Designing a nanobody against nucleoid-associated protein CMJ77_07345

The target is nucleoid-associated protein CMJ77_07345, from Planctomycetales.

Target sequence: MRQAQEMGGRMQEINEQLKVKRVQGEAGGGMVRVEANGLGEILKVTIEPSLIERQELEMIEDLVPAAVNQALRNAKEAHAELMKSLTDGFELPGLDEAMAKFTGGGNITD

Starting nanobody: QVQLVESGGGSAQPGGSLRLSCAVSGSISDIISVGWFRQAPGKQRELVARIIRIFDLANYADSVKGRFTISRDNGWNTVYLQSNSLKPEDSAVYYCNVRDDTPWSPKSEDYWGQGTQVTVSS

All structures and binding effects here are model predictions, so experiments could show something different.

Round 1 makes the changes F55Y, S105K and P106F in the starting nanobody, our first template, and ranks far worse. In the template, F55 in the CDR2 loop rests against target R10, E13, I14, L86 and L92. In CDR3, the S105 backbone hydrogen-bonds to target K21, and P106 fits against the target's helical N74, E77 and A78. The variant cannot be placed reliably, so crowding by the larger side chains is only a guess.

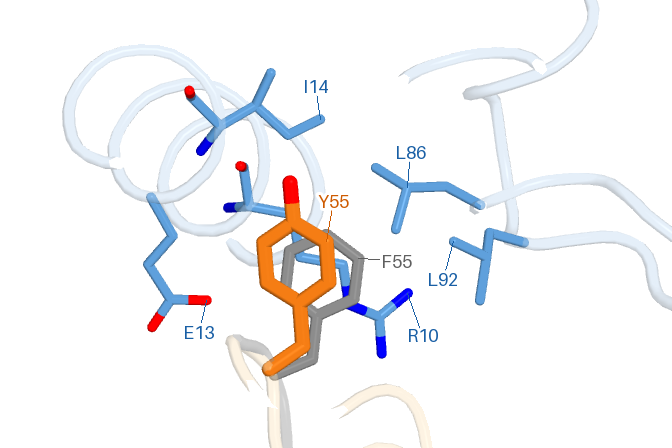
F55Y laid onto the template's pose, with the old side chain gray, the new one orange, and target R10, E13, I14, L86 and L92 blue. Each close-up shows one of several predicted models, with close polar atoms joined by dashes; the discussion ignores those that don't recur across predictions.

Round 2 tries I32V and L57Q and is predicted to bind far worse. I32 in CDR1 only grazes target L82 and S85, as L57 in CDR2 does target R10 and L92. Such light contacts do not explain why the variant has no dependable pose.

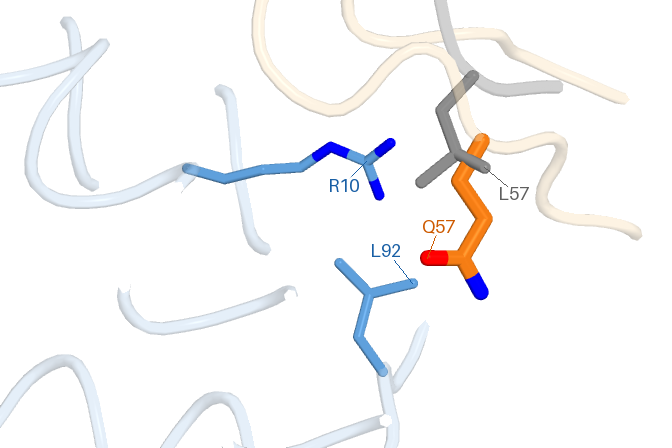
L57Q beside target R10 and L92.

With W104Y, S105E and P106S, round 3 ranks far worse. W104 pairs its backbone with target R22 and lies across the target's strand residues R22, V23, Q24 and E35. Tyrosine offers less surface, and serine lacks proline's rigidity. Either might loosen CDR3, though the new contacts are uncertain.

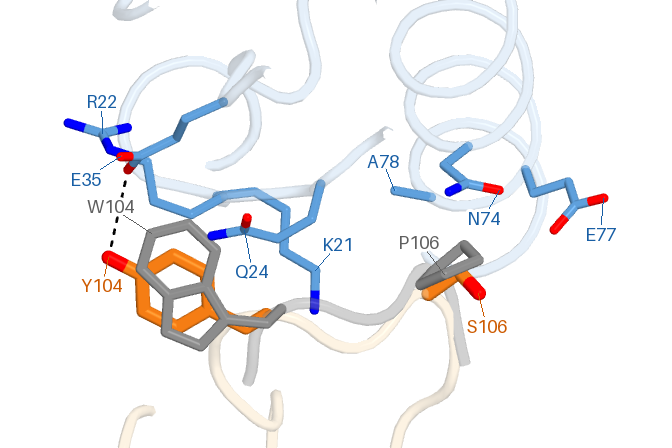
W104Y and P106S with target R22, Q24, E35, N74, E77 and A78.

Round 4 pairs N59I with P106R, and predicted binding is far worse. N59 in CDR2 normally leans on target F90. No clear binding mode emerges, but a long, charged arginine may fit poorly where the compact proline meets the target helix.

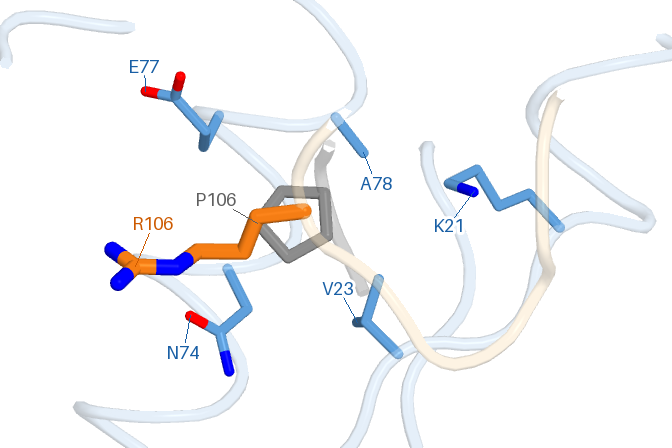
P106R near target N74, E77 and A78.

D30H, N59I and P106N make up round 5, which also ranks far worse. D30 in CDR1 hydrogen-bonds to target Q17, and the variant's placement is too uncertain to say whether histidine does. Every round replacing P106 has fared badly, which suggests that its ring matters, although it is never changed alone.

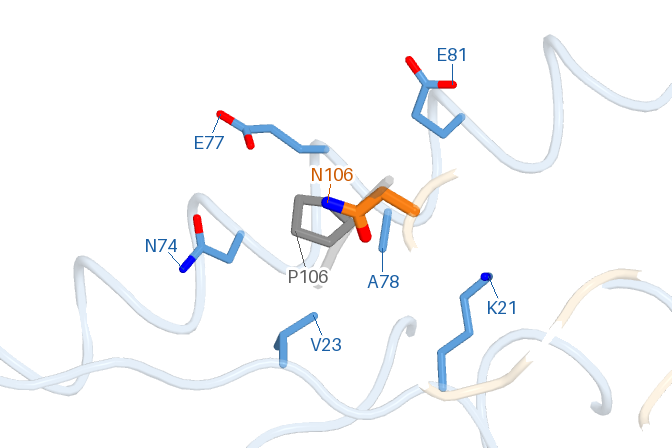
P106N near target N74, E77, A78 and E81.

Round 6 introduces R50H, I54W and N59Y in CDR2 and ranks worse. W54 trades target I14 for E13 and L82, and Y59 reaches target L92 as F55 loses it. H50 still touches target F90 but lacks arginine's hydrogen bonds to the target backbone at S85, L86 and D88. The added aromatic packing may not repay that loss.

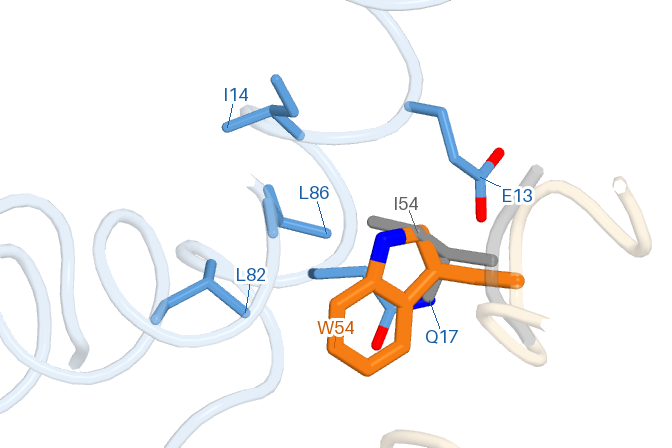
I54W among target E13, I14, Q17, L82 and L86.

In round 7, R50H comes with I52L and S105N, and the design is predicted to bind far worse. Histidine again shortens the reach of position 50, while leucine reshapes a side chain that sits against target L86. Without a trustworthy pose, the cause stays open.

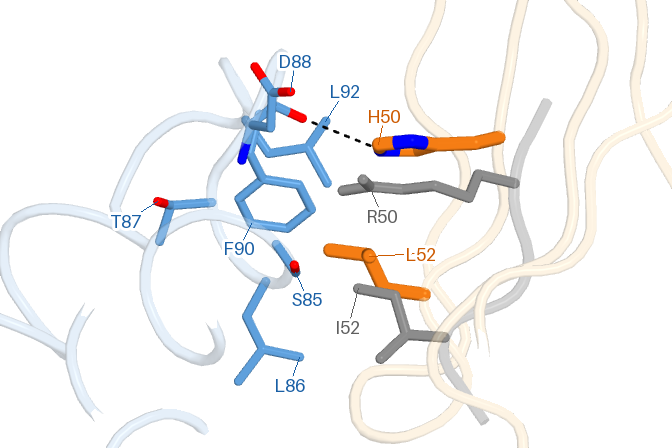
R50H and I52L with target S85, L86, D88 and F90.

Round 8, with N59D and T102V, ranks better. D59 stays against target F90 and adds a hydrogen bond to its backbone, a natural role for a carboxylate. V102 in CDR3 keeps the backbone bond to target K21, which needs no threonine hydroxyl. Binder A61 also meets target F90, while R50 loses its bond to target D88 and F55 loses target L92. A closer fit around F90 may outweigh those losses. Both changes enter the template.

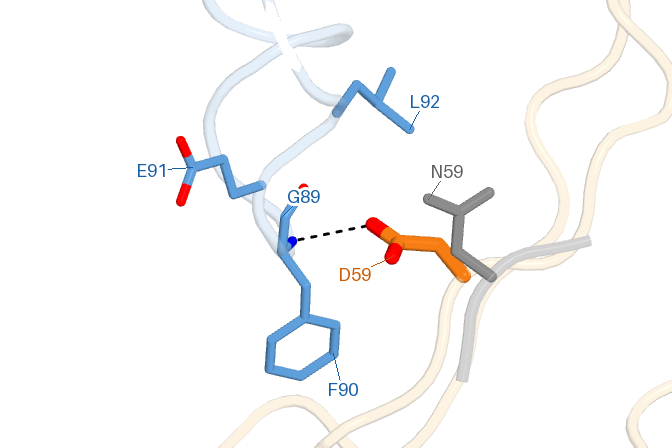
N59D beside target G89, F90, E91 and L92.

Round 9 combines I52V, F55Y and L57W and ranks far worse than the new template. The smaller V52 no longer packs against target L86, Y55 loses target I14, and W57 settles on target R10. Binder D30 and R53 lose their hydrogen bonds to target Q17, as does D59 to target F90. Redistributing bulk seems to unseat CDR2 from the target's hydrophobic patch.

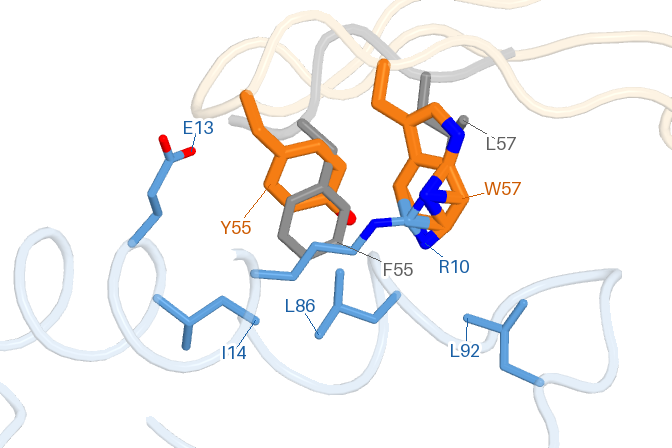
F55Y and L57W with target R10, E13, I14, L86 and L92.

Predicted binding is far worse with round 10's F55E, R99S and D101E. In the template's CDR3, R99 hydrogen-bonds to target S85 and forms a salt bridge with target D88, while D101 pairs with target K21. The variant has no convincing placement, but serine cannot form a salt bridge, and E55 would bring a charge close to the target's hydrophobic residues and acidic E13.

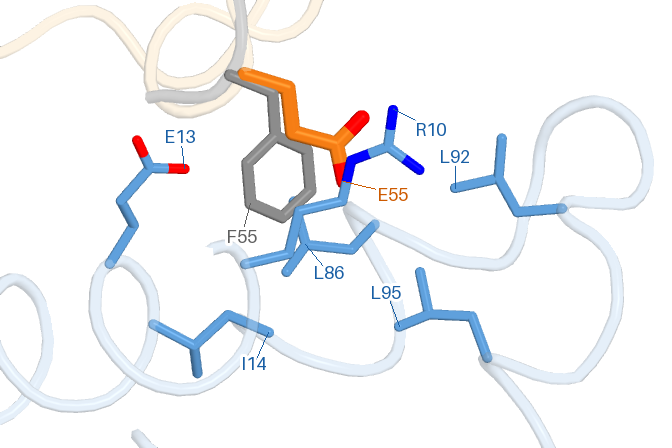
F55E laid onto the template's pose, among target R10, E13, I14, L86, L92 and L95.

Round 11 tests I54Y, F55K and W104R, and the result ranks far worse. I54 ordinarily nestles against target I14, Q17 and L86, and tyrosine is bulkier. The other changes swap broad rings for flexible, charged chains. Packing could suffer on both the target's helices and its strands, though the new geometry is unresolved.

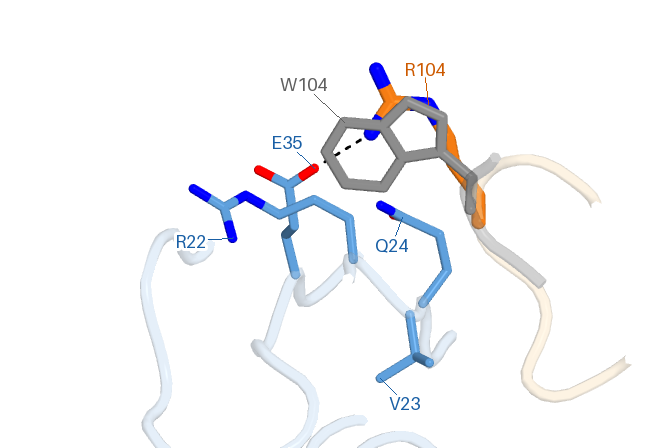
W104R beside target R22, V23, Q24 and E35.

R99H, D101E and S105T, in round 12, give a design predicted to bind better. H99 keeps the hydrogen bond to target S85 but gives up the salt bridge to target D88, which therefore looks dispensable. E101 retains the salt bridge to target K21, and T105 retains the backbone bond to it. Binder I32 now packs against target S85, hinting at a snugger fit, though no single change can be credited. All three are carried forward.

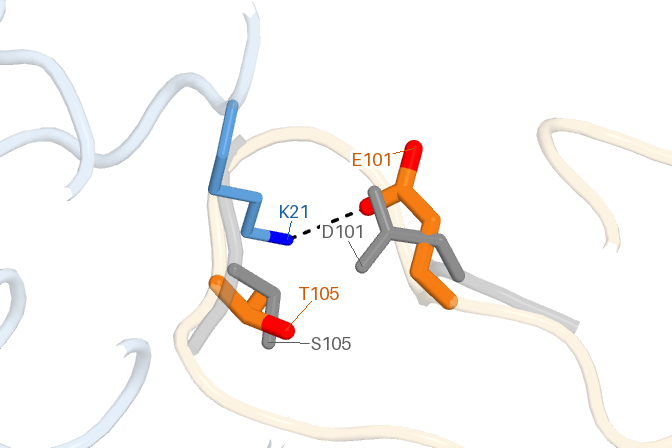
S105T and D101E around target K21.

Round 13 brings F55L, K107N and S108H and ranks far worse than this updated template. L55 holds on to target R10, I14 and L86 but loses E13 and L95. Position 107 stays at the edge of the interface, and H108 exchanges hydrogen bonding with target E81 for S85. Despite some gains elsewhere, binder D30, I32 and L47 lose contacts with target Q17, S85 and F90, respectively. Hydrophobicity alone may not be enough at position 55.

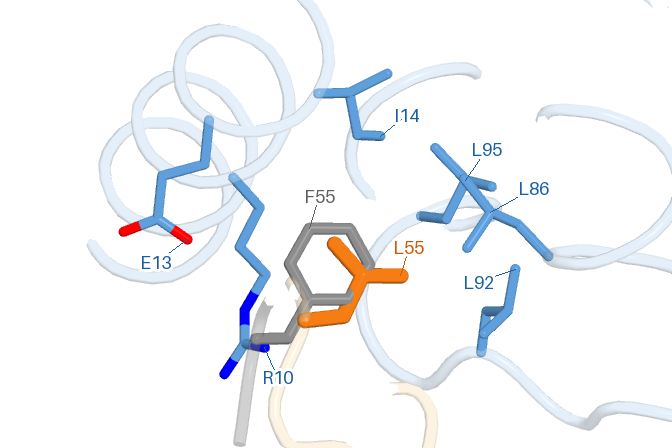
F55L among target R10, E13, I14, L86, L92 and L95.

Round 14 changes the same positions with F55Q, K107Y and S108N and is predicted to bind far worse. K107 only brushes target K21 and E81, whereas S108 hydrogen-bonds to E81 and F55 packs broadly. Replacing that ring with a polar amide is a plausible cause, but there is no reliable structure to confirm it.

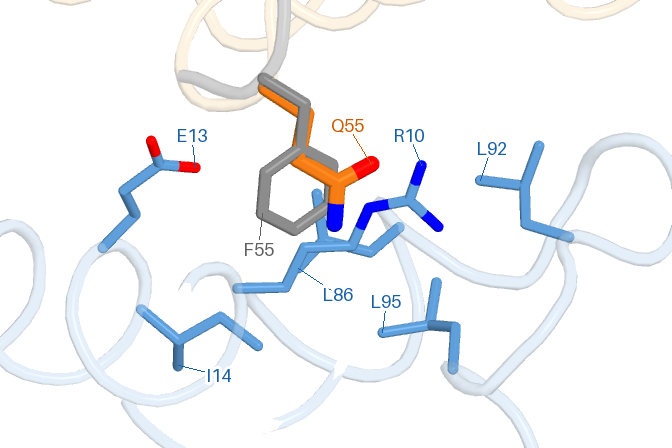
F55Q laid onto the template's pose, with target R10, E13, I14, L86, L92 and L95.

In round 15, L57V, D100A and S108V together rank better. V57 just grazes target R10, and position 100 has no lasting target contact before or after. V108 gives up serine's hydrogen bonding to target E81 but still rests against it. Binder I32 gains packing with target L82, as does E101 with target K21. R50 regains its bond to target D88 while losing the one to L86, D30 loses its bond to target Q17, and D59 loses contact with target L92. These mixed shifts do not clearly explain the gain. All three changes join the template.

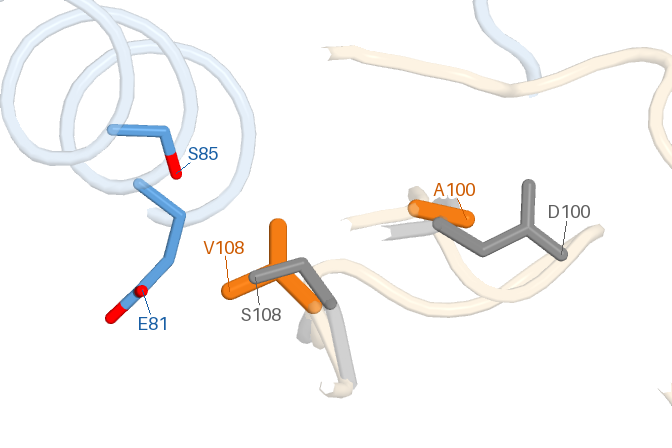
S108V and D100A with target E81 and S85.

Round 16 applies F55I, V102N and V108G, and the design ranks far worse. Isoleucine lacks the flat ring that spans target I14, L86 and L92, and glycine has no side chain to set against target E81. N102 could in principle keep the backbone bond to target K21, but the complex is too uncertain to tell.

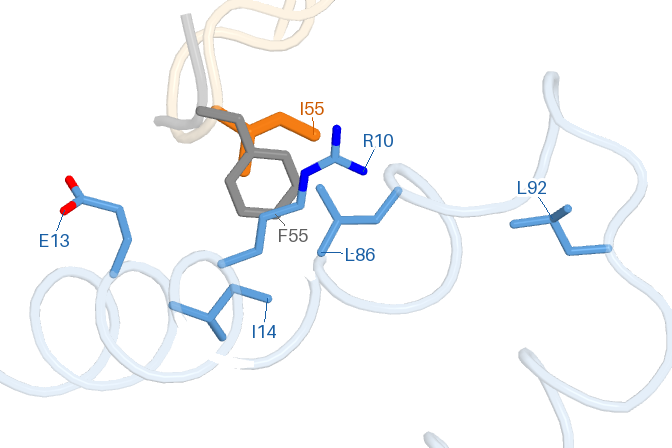
F55I beside target R10, E13, I14, L86 and L92.

The best design is the one from round 15, carrying L57V, N59D, R99H, D100A, D101E, T102V, S105T and S108V. It is predicted to bind far better than the start, and its interface is modelled with confidence.

Final nanobody: QVQLVESGGGSAQPGGSLRLSCAVSGSISDIISVGWFRQAPGKQRELVARIIRIFDVADYADSVKGRFTISRDNGWNTVYLQSNSLKPEDSAVYYCNVHAEVPWTPKVEDYWGQGTQVTVSS

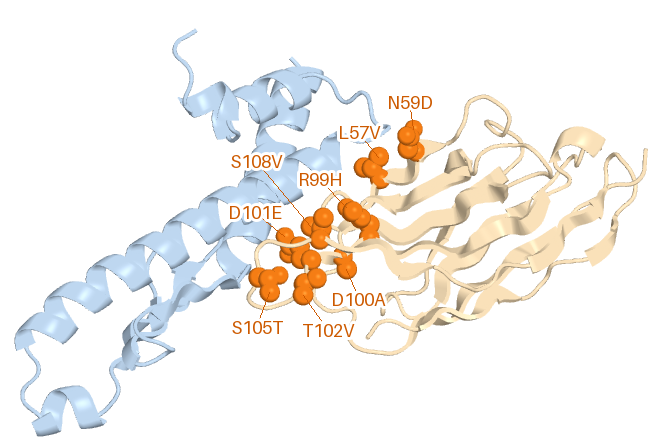
The whole final complex, with the target pale blue, the binder pale orange and the side chains that differ from the start as orange spheres.

For this target, the predictions favor keeping the main packing residues and adjusting their neighbors. In CDR2, that means phenylalanine at 55 and isoleucine at 54 over target I14 and L86, with isoleucine at 52 and aspartate at 59 against target F90. Long arginines at 50 and 53 supply hydrogen bonds to the target's D88 backbone and Q17. In CDR1, I32 covers target L82 and S85.

In CDR3, they favor a broad tryptophan at 104 on the target's strands and a rigid proline at 106 on its helix. Compact valine and threonine at 102 and 105 hold target K21 through their backbones. Glutamate at 101 lies against that lysine and hydrogen-bonds to target Q17, histidine at 99 bonds to target S85, and valine at 108 rests on target E81.

The predictions argue against replacing F55, W104 or P106, even with similar residues, and against shortening R50, reshaping I52 or enlarging I54. Because every round combines changes, these preferences are inferred from patterns across rounds.